A binder to methylenetetrahydrofolate reductase from Enterobacterales faced a mixed chemical problem at this site. It had to satisfy the backbone hydrogen-bonding groups of target strands, cover aliphatic and aromatic side chains, and accommodate the charged residues scattered among them.

Target sequence: MPGAEKSFNYAIDLIRYCRENFREAEIRAAIYPDFHKETVSPAEERYWIKEKAVFGIREFICQFCLNSDAISYLKQTGGHDIRIVPSLFPLVNFSFIEKFTKANGIGYPSWIRKTISDPSLVSVTDEGIALTRFFIRSALSESGRLHLFTLNNPDLLKKIFSEIE

Starting 76-residue minibinder: RFRLYENRLKPISVDDLKGLSLEEAKKKLEEHVKRAREVRKEERRERGDDDDDDPDRFVLNIPEFIPILGVVTVDL

Here is the predicted structure of the unmutated complex.
């Protein structure tokens, strides 16, 4: 039945409904520095950031992104009143990184790939952990907040945080 | 200098509501909001947070992510 009552078609429709019906909610929404795989153009992504800000959204949860320049550019175009919170998983499974970035249209910088897959390294896992610490420090310096996927591995988290000051 | 805390409630997205009638989607959303309010009350009790200007405030995450096991928030 064309025209039948439907649920929410887009995230902005859900956000609008929640803003109108749950006034006590602090709504946090997604941002995609390498653009959503369904994004038609970069200008469209910047448009949606501004629209969400009109509804009072001040914190955006960033899809996993290895390109800090892309994050910085979106922050600039979205205005100074927003916080962009990066998402990160530990950079210790190199085939997963390649598959995840390819599947989601996420940029995978060659310097990172070469760094954590260098056959001359004694421990590519330790290098991946060091790079993970670098991104954690960068995220905390820029926004004061990070969403870190734990991979359900508390020993890995202990190792990562043992040398972060 | 920084805090780690486990995120207790999965985000809600349009994908979670896909295929539902509008009425079913609103009901599912209201159940999620009810849980979000309770999670925030639990967090306040356990963390001793008392800096809210509205004690009824809660967080509603509407991001779209591929599921990955476990999330912690790292706060400075």
């Amino acid at each position: 039945m064309p025209g039948a009552e439907k649920s929410f078609n887009y995230a902005i429709d859900l956000i609008r409904y929640c803003r109108e019906n749950f006034r006590e909610a602090e709504i946090r929404a997604a941002i995609y520095p390498d653009f959503h795989k369904e994004t038609v153009s970069p200008a469209e992504e910047r448009y949606w950031i501004k629209e969400k800000a009109v509804f009072g959204i001040r914190e955006f949860i960033c899809q996993f992104c290895l390109n800090s320049d892309a994050i910085s550019y979106l922050k600039q175009t979205g205005g100074h009143d927003i916080r962009i919170v990066p998402s990160l998983f530990p950079l210790v499974n190199f085939s997963f990184i390649e598959k995840f970035t390819k599947a989601n249209g996420i940029g995978y910088p060659s310097w990172i790939r070469k760094t954590i897959s260098d056959p001359s390294l004694v421990s590519v896992t330790d290098e991946g952990i060091a790079l993970t610490r670098f991104f954690i420090r960068s995220a905390l310096s820029e926004s004061g907040r990070l969403h870190l996927f734990t991979l359900n591995n508390p020993d890995l988290l202990k190792k990562i945080f043992s040398e972060i000051e | 200098r920084f805090r780690l805390y486990e995120n207790r409630l999965k985000p809600i997205s349009v994908d979670d509501l896909k295929g539902l009638s509008l009425e079913e989607a609103k009901k599912k959303l209201e159940e999620h909001v009810k849980r979000a309010r309770e999670v925030r009350k639990e967090e306040r009790r356990e963390r001793g947070d008392d800096d809210d200007d509205d004690p009824d405030r809660f967080v509603l995450n509407i991001p779209e992510f591929i599921p990955i096991l476990g999330v912690v928030t790292v706060d400075l």

All structures, and every verdict on whether binding rose, fell or held steady, came from computation rather than measurement. Each mutant was made from the template, the best design up to that point, and mutations always refer to the binder.

The first mutant, S21D/L22F/L29E, was predicted to destabilize the complex severely. In the template's helix, Leu22 had rested against target Lys6 and Phe8, and Leu29 against target Leu14, Tyr17, Cys18 and Phe22, while loop residue Ser21 only grazed the target. The mutant could not be placed reliably, so its contacts were unknown. Burying a carboxylate in the nonpolar patch around position 29 was a plausible cause, though it was not tested alone.

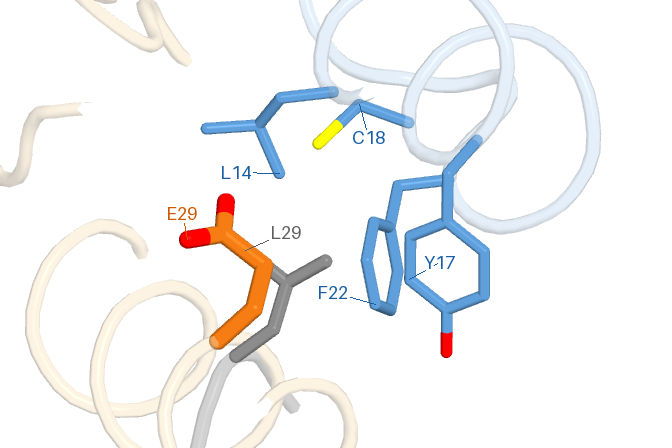
L29E is shown with the old side chain in gray, the new one in orange, and target Leu14, Tyr17, Cys18 and Phe22 in blue. Here and below, any dashes link polar atoms that lie close in one sampled model; the text counts only contacts that most of the models share.

With R1A, I62N and P63R, predicted affinity decreased. Ile62, in the binder's second strand, had contacted target Leu14, Ile15 and Ile27 and paired with the backbone of target Arg28; asparagine touched only target Ala11. Binder Arg63 left target Ala30 and Ile61 for Tyr32, Glu38 and a salt bridge with Glu45. Position 1 offered little in either form. The new polar bonds apparently did not repay the lost hydrophobic burial.

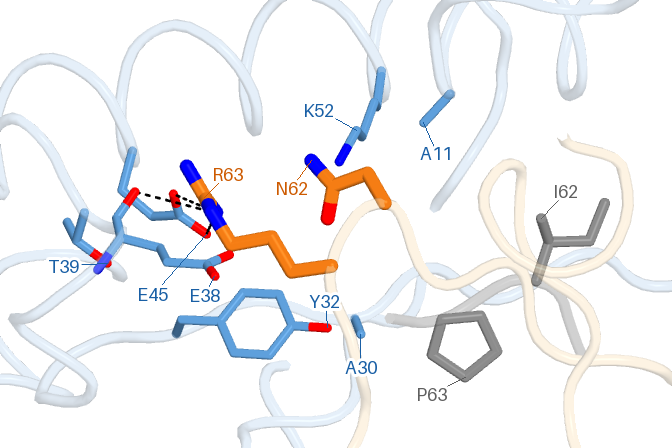
I62N and P63R are shown near target Ala11, Ala30, Tyr32, Glu38 and Glu45, with the old binder laid onto the new pose.

The combination V59I/F65I/V71A was superior by the score and became the template. In the loop after the second strand, binder Ile65 kept the phenylalanine's contacts with target Ile61 and Gln63 and traded Cys62 for Phe149, while neighboring binder Ile66 gained a backbone hydrogen bond to target Gln63. Binder Ile59 still lay against target Arg28, and binder Ala71 retained target Phe149 but released His147. Smaller side chains may have let the loop settle, although no single mutation could be credited.

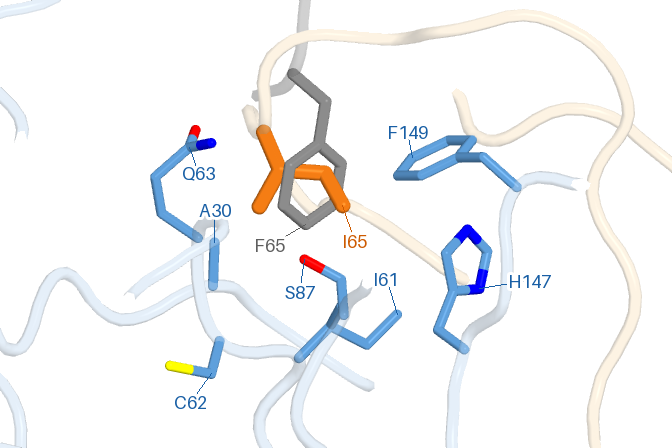
F65I is shown with target Ile61, Cys62, Gln63 and Phe149.

Introducing L17R, E64P and L69I was predicted to be harmful. Binder Leu17, in a loop, had covered target Phe8 and Leu14, whereas arginine kept only the backbone bond to target Ser7. Binder Pro64 and Ile69 preserved their predecessors' backbone bonds, and the latter added a contact with target Asn152. The loss of nonpolar cover at position 17 seemed the likeliest cost.

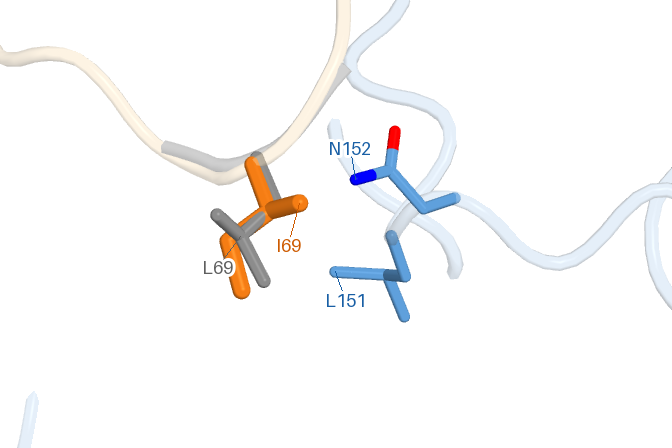
L69I is shown beside target Leu151 and Asn152.

The L20Y/R37H/T73M mutant was far inferior by the score. Binder Tyr20 gained a backbone bond with target Ser7, position 37 remained at the margin of the interface, and Met73 in the binder's third strand reached target His147 as well as Arg145. These modest gains did not explain so large a decline.

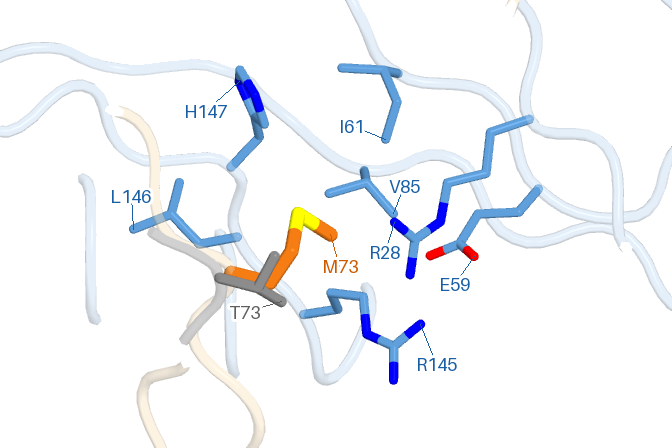
T73M is shown with target Arg28, Arg145 and His147.

Predicted affinity fell sharply with N7D, R37L and L69Q. Binder Leu69, in the loop before the third strand, had bonded to the backbones of target Thr150 and Leu151, but glutamine only brushed them. Position 37 lost its faint contact with target Phe22 and Glu24, and position 7 stayed loosely near target His147. Which change mattered was unclear.

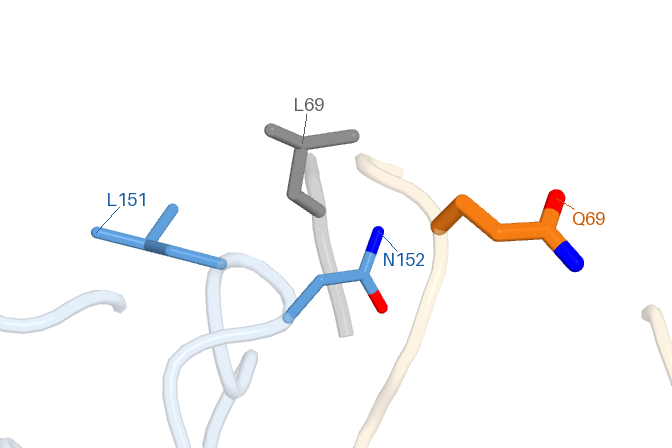
L69Q is shown beside target Leu151 and Asn152.

Combining N7D with L69H and V72I was predicted to destabilize the complex. Binder Asp7 now hydrogen-bonded to target His147, while binder His69 gave up the leucine's backbone bonds. In the third strand, Ile72 stayed paired with target Leu148 but shifted its packing from target Thr150 to Phe161. Binder Ile65 also left target Ile61 and Phe149, so a wider rearrangement of the loop may have contributed.

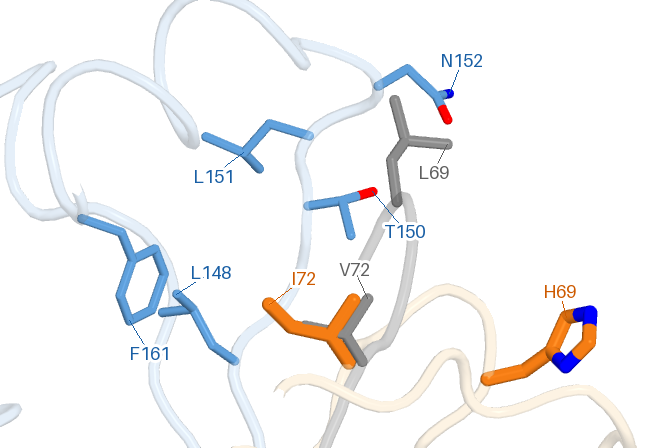
V72I and L69H are shown with target Leu148, Thr150, Leu151 and Phe161.

Together, P63A, L69G and L76R were predicted to stabilize the complex, and all three were carried into the new template. Binder Ala63 kept target Ala30 but no longer touched Ile61, and adjacent binder Glu64 gained hydrogen bonds to target His36 and Gln63. Terminal Arg76 added a bond to the backbone of target Leu140. Binder Gly69 lost the leucine's backbone bonds, showing that they were dispensable in this setting. Replacing proline and adding glycine may have relaxed the loop, but the contributions were not separated.

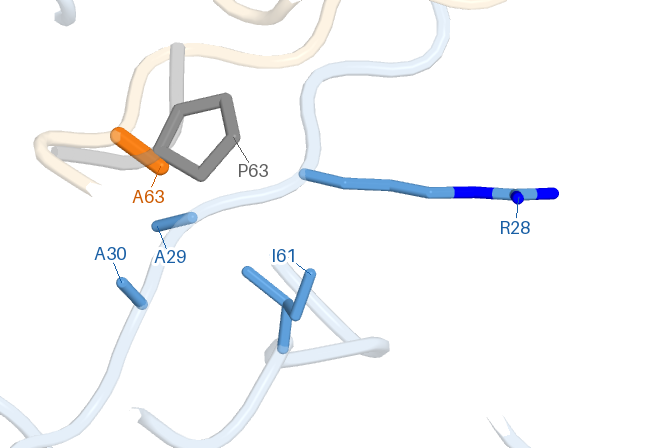
P63A is shown with target Arg28, Ala29, Ala30 and Ile61.

The mutations L60E, I62V and R76L were predicted to be very harmful. Binder Leu60 had lain against target Cys18 and Ala25 and paired with Glu26 and Arg28. Glutamate formed a salt bridge with target Arg28 but lost that packing and the Glu26 pairing. Binder Val62 made no stable contact, and binder Leu76 lost the bond to target Leu140. The second strand appeared to need bulky nonpolar side chains to stay seated.

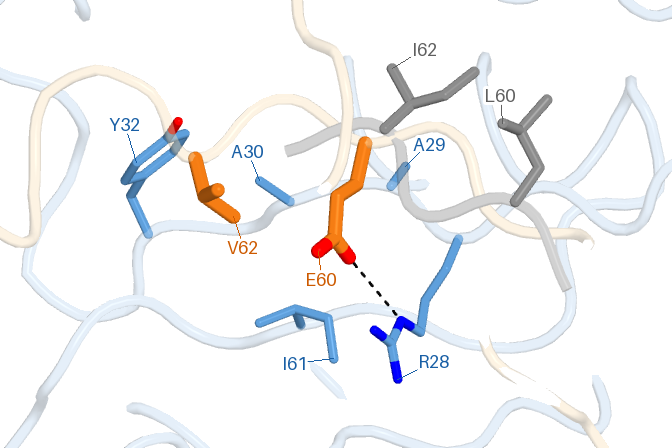
I62V and L60E are shown near target Arg28, Ala30 and Tyr32, with the old binder laid onto the new pose.

A mutant bearing L22M, A63K and I68V was inferior by the score. Binder Met22 exchanged target Lys6 for Glu5, Ser7 and Phe8. Binder Lys63 moved from target Ala30 to Tyr32, much as arginine had, suggesting that a long side chain did not fit the original niche. Binder Val68 kept target Phe89 but swapped Phe100 and Phe149 for Phe96 and Leu151.

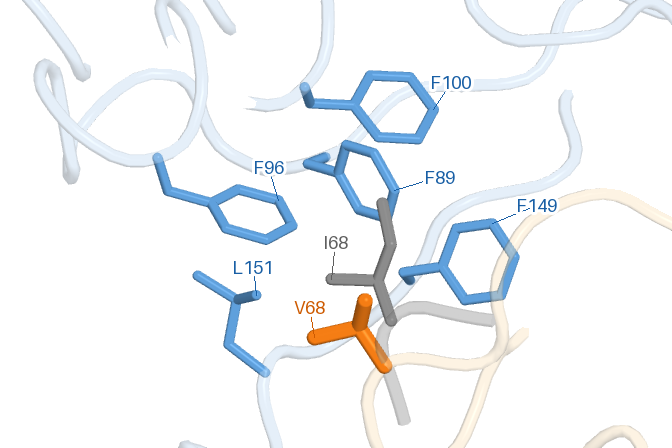
I68V is shown among target Phe89, Phe96, Phe100, Phe149 and Leu151.

The set F2R/I68L/R76L was predicted to be harmless, and the template was retained. Binder Leu68 met the same target phenylalanines as isoleucine had, as expected of a conservative exchange. Position 2 moved from target Ile164 and Glu165 to Phe161. Binder Leu76 replaced the hydrogen bond to target Leu140 with packing, which suggested that the arginine was not essential and that the earlier L60E/I62V/R76L loss arose mainly in the second strand.

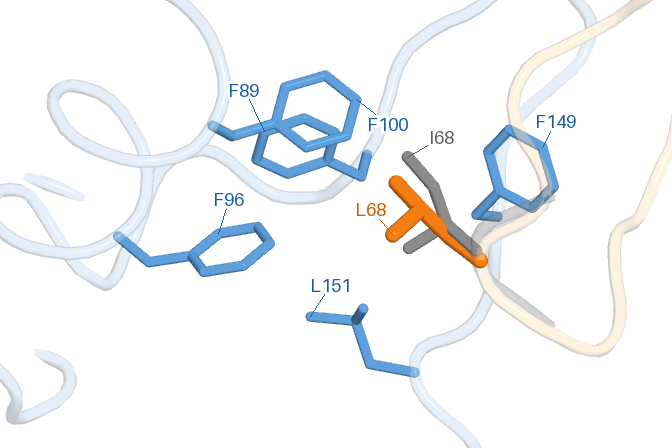
I68L is shown among target Phe89, Phe100 and Phe149.

After E30I, F58A and A71I, predicted affinity decreased. Phe58, in the binder's second strand, had rested on target Glu24 and Ala25 and paired with Glu24 and Glu26; alanine retained only the Glu26 pairing. Binder Ile30 still touched target Phe22, and binder Ile71 still touched target His147 and Phe149. Loosening of the strand's end was a reasonable explanation, although hydrogen bonds to target Gln63 and His147 also disappeared.

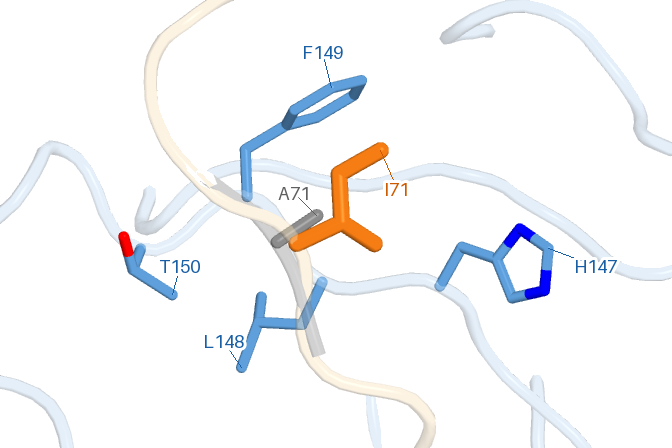
A71I is shown with target His147, Leu148, Phe149 and Thr150.

The R37K/I65R/V72I mutant was predicted to destabilize the complex. Arg37 in the binder's helix formed a salt bridge with target Glu24 in this template, and the shorter lysine did not sustain it. Binder Arg65 abandoned the isoleucine's packing against target Ile61 and Gln63, whereas binder Ile72 reproduced the valine's contacts. A charged group probably suited the partly nonpolar site at position 65 poorly, though the lost salt bridge could also have counted.

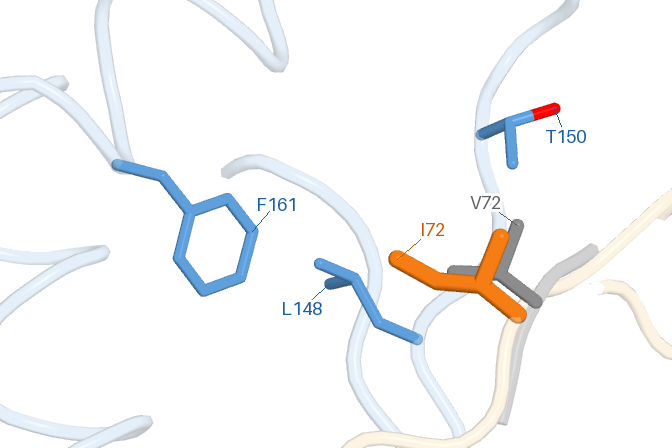
V72I is shown with target Leu148, Thr150 and Phe161.

With N7H, E64R and A71K, predicted affinity was essentially unchanged, and the template stood. Binder His7 leaned on target His147 instead of hydrogen-bonding to it, and binder Lys71 kept the alanine's partners. Binder Arg64 lost the bonds to target His36 and Gln63 but held its backbone bond to Tyr32. Tolerance of this charge reversal implied that the glutamate side chain contributed little.

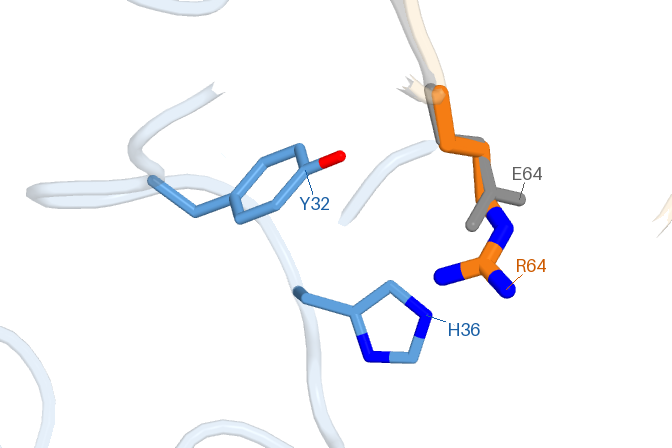
E64R is shown beside target Tyr32 and His36.

The combination L60G/A63M/A71T was markedly inferior by the score. Without a side chain, binder Gly60 lost target Cys18 and Ala25, along with the pairing to Arg28. Binder Met63 only skimmed target Ala30, while binder Thr71 added a contact with target Leu148. Glycine buries little surface and favors strands poorly, so the result again pointed to position 60, possibly compounded by bulk at position 63.

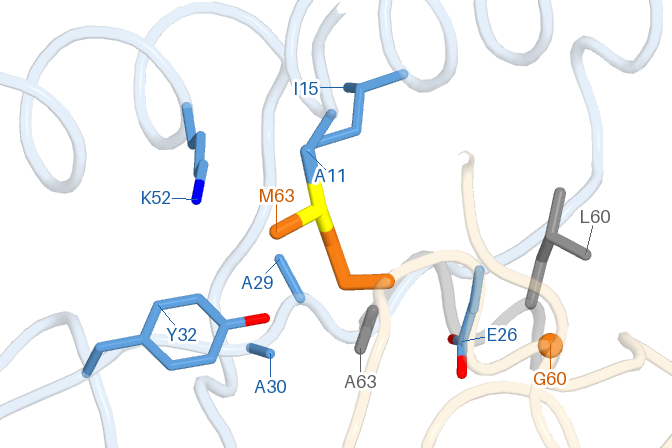
L60G and A63M are shown with target Ile15, Glu26, Ala30 and Tyr32.

A large decrease in predicted affinity followed R57F, G70I and V74L. Binder Phe57 gained packing against target Glu26, and binder Ile70 kept the glycine's bonds to target Thr150. In the third strand, Leu74 added target Leu148 to the valine's partners, Leu140, Leu146 and Phe161. Farther away, binder Val14 lost target Phe8 and Leu14. Crowding or backbone strain was conceivable, but the local contacts did not account for the decline.

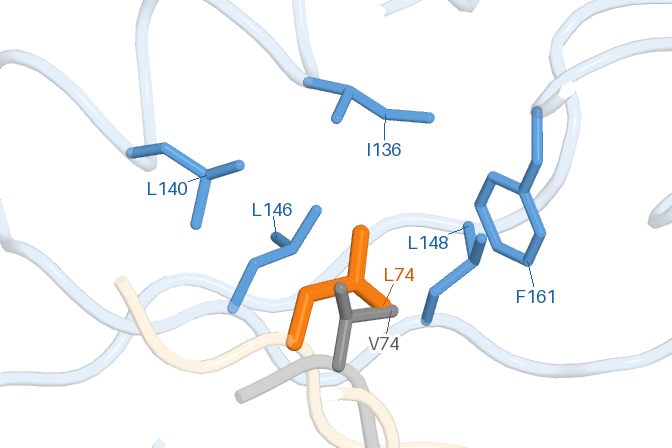
V74L is shown among target Leu140, Leu146, Leu148 and Phe161.

The mutations L22P, E64S and I68K were predicted to be harmless but were not adopted. Binder Pro22 touched target Glu5 as well as Lys6, and binder Ser64 kept only the backbone bond to target Tyr32. Binder Lys68 withdrew from target Phe89, Phe100 and Phe149, and binder Pro67 took its place. This substitute cover for the aromatic cluster may explain why a charge was tolerated.

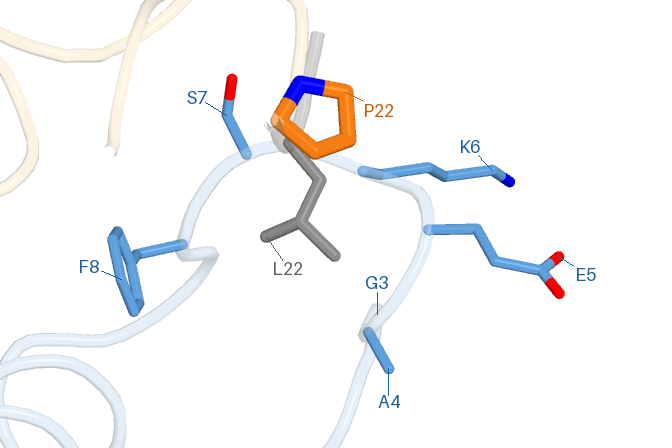
L22P is shown with target Glu5, Lys6, Ser7 and Phe8.

The N7W/L22M/I68G mutant was predicted to destabilize the complex. Binder Trp7 lost the asparagine's hydrogen bond to target His147, and binder Met22 shifted from target Lys6 to Ser7 and Phe8. Binder Gly68 largely vacated the aromatic cluster, and this time binder Pro67 picked up target Phe89 and Phe100. Less complete cover was one possible cause, but L22M had also appeared in another inferior mutant and could not be excluded.

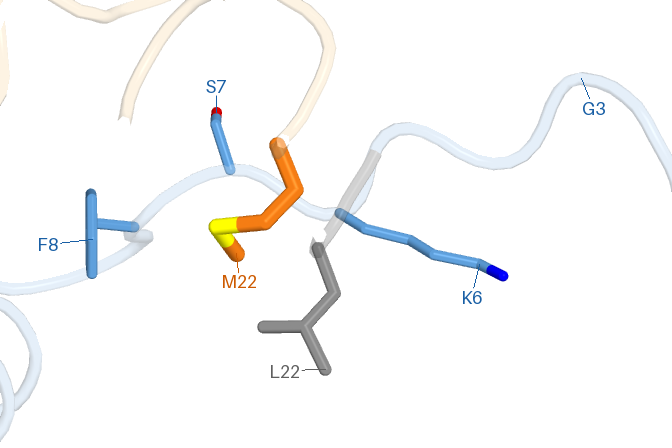
L22M is shown with target Gly3, Lys6, Ser7 and Phe8.

The best design overall was the template produced by P63A/L69G/L76R, which also carried V59I, F65I and V71A. It was far superior to the starting design by the score, and its interface was modelled with confidence.

Final sequence: RFRLYENRLKPISVDDLKGLSLEEAKKKLEEHVKRAREVRKEERRERGDDDDDDPDRFILNIAEIIPIGGAVTVDR

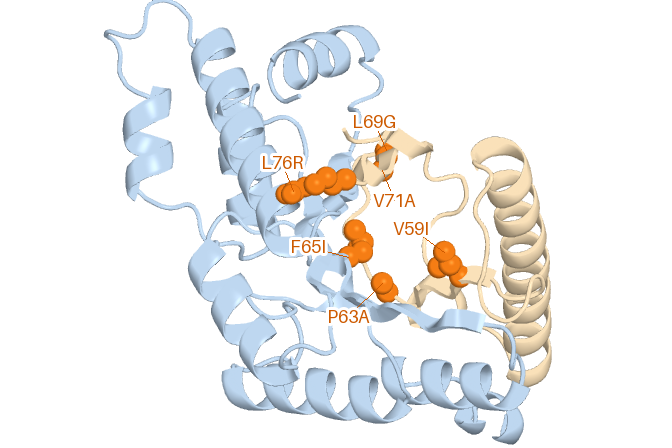
The final complex is shown with the target in pale blue, the binder in pale orange, and side chains that differ from the start as orange spheres.

Overall, the predictions favored a binder that paired its second strand with target Glu24, Glu26 and Arg28, and its third strand and flanking residues with target Gly144, Leu146, Leu148 and Thr150. Large hydrophobic side chains at binder positions 58, 60 and 62 appeared to anchor the second strand, while binder Leu17 and Leu29 covered the nonpolar surface between target Phe8 and Phe22. The connecting loop fared best with a small residue at 63, isoleucine at 65, glycines at 69 and 70, and nonpolar cover for the target's phenylalanines from position 68 or 67. The best design also kept Arg37 and valines at 72 and 74, whereas positions 2, 64, 71 and 76 tolerated some variation.

Because mutations always came in groups, these preferences remained inferences. The predictions argued against polar or shortened side chains at the hydrophobic anchors, long side chains at position 63, and added bulk at 70, 72 or 74. They also disfavored gaining a salt bridge at the expense of nonpolar packing and strand pairing.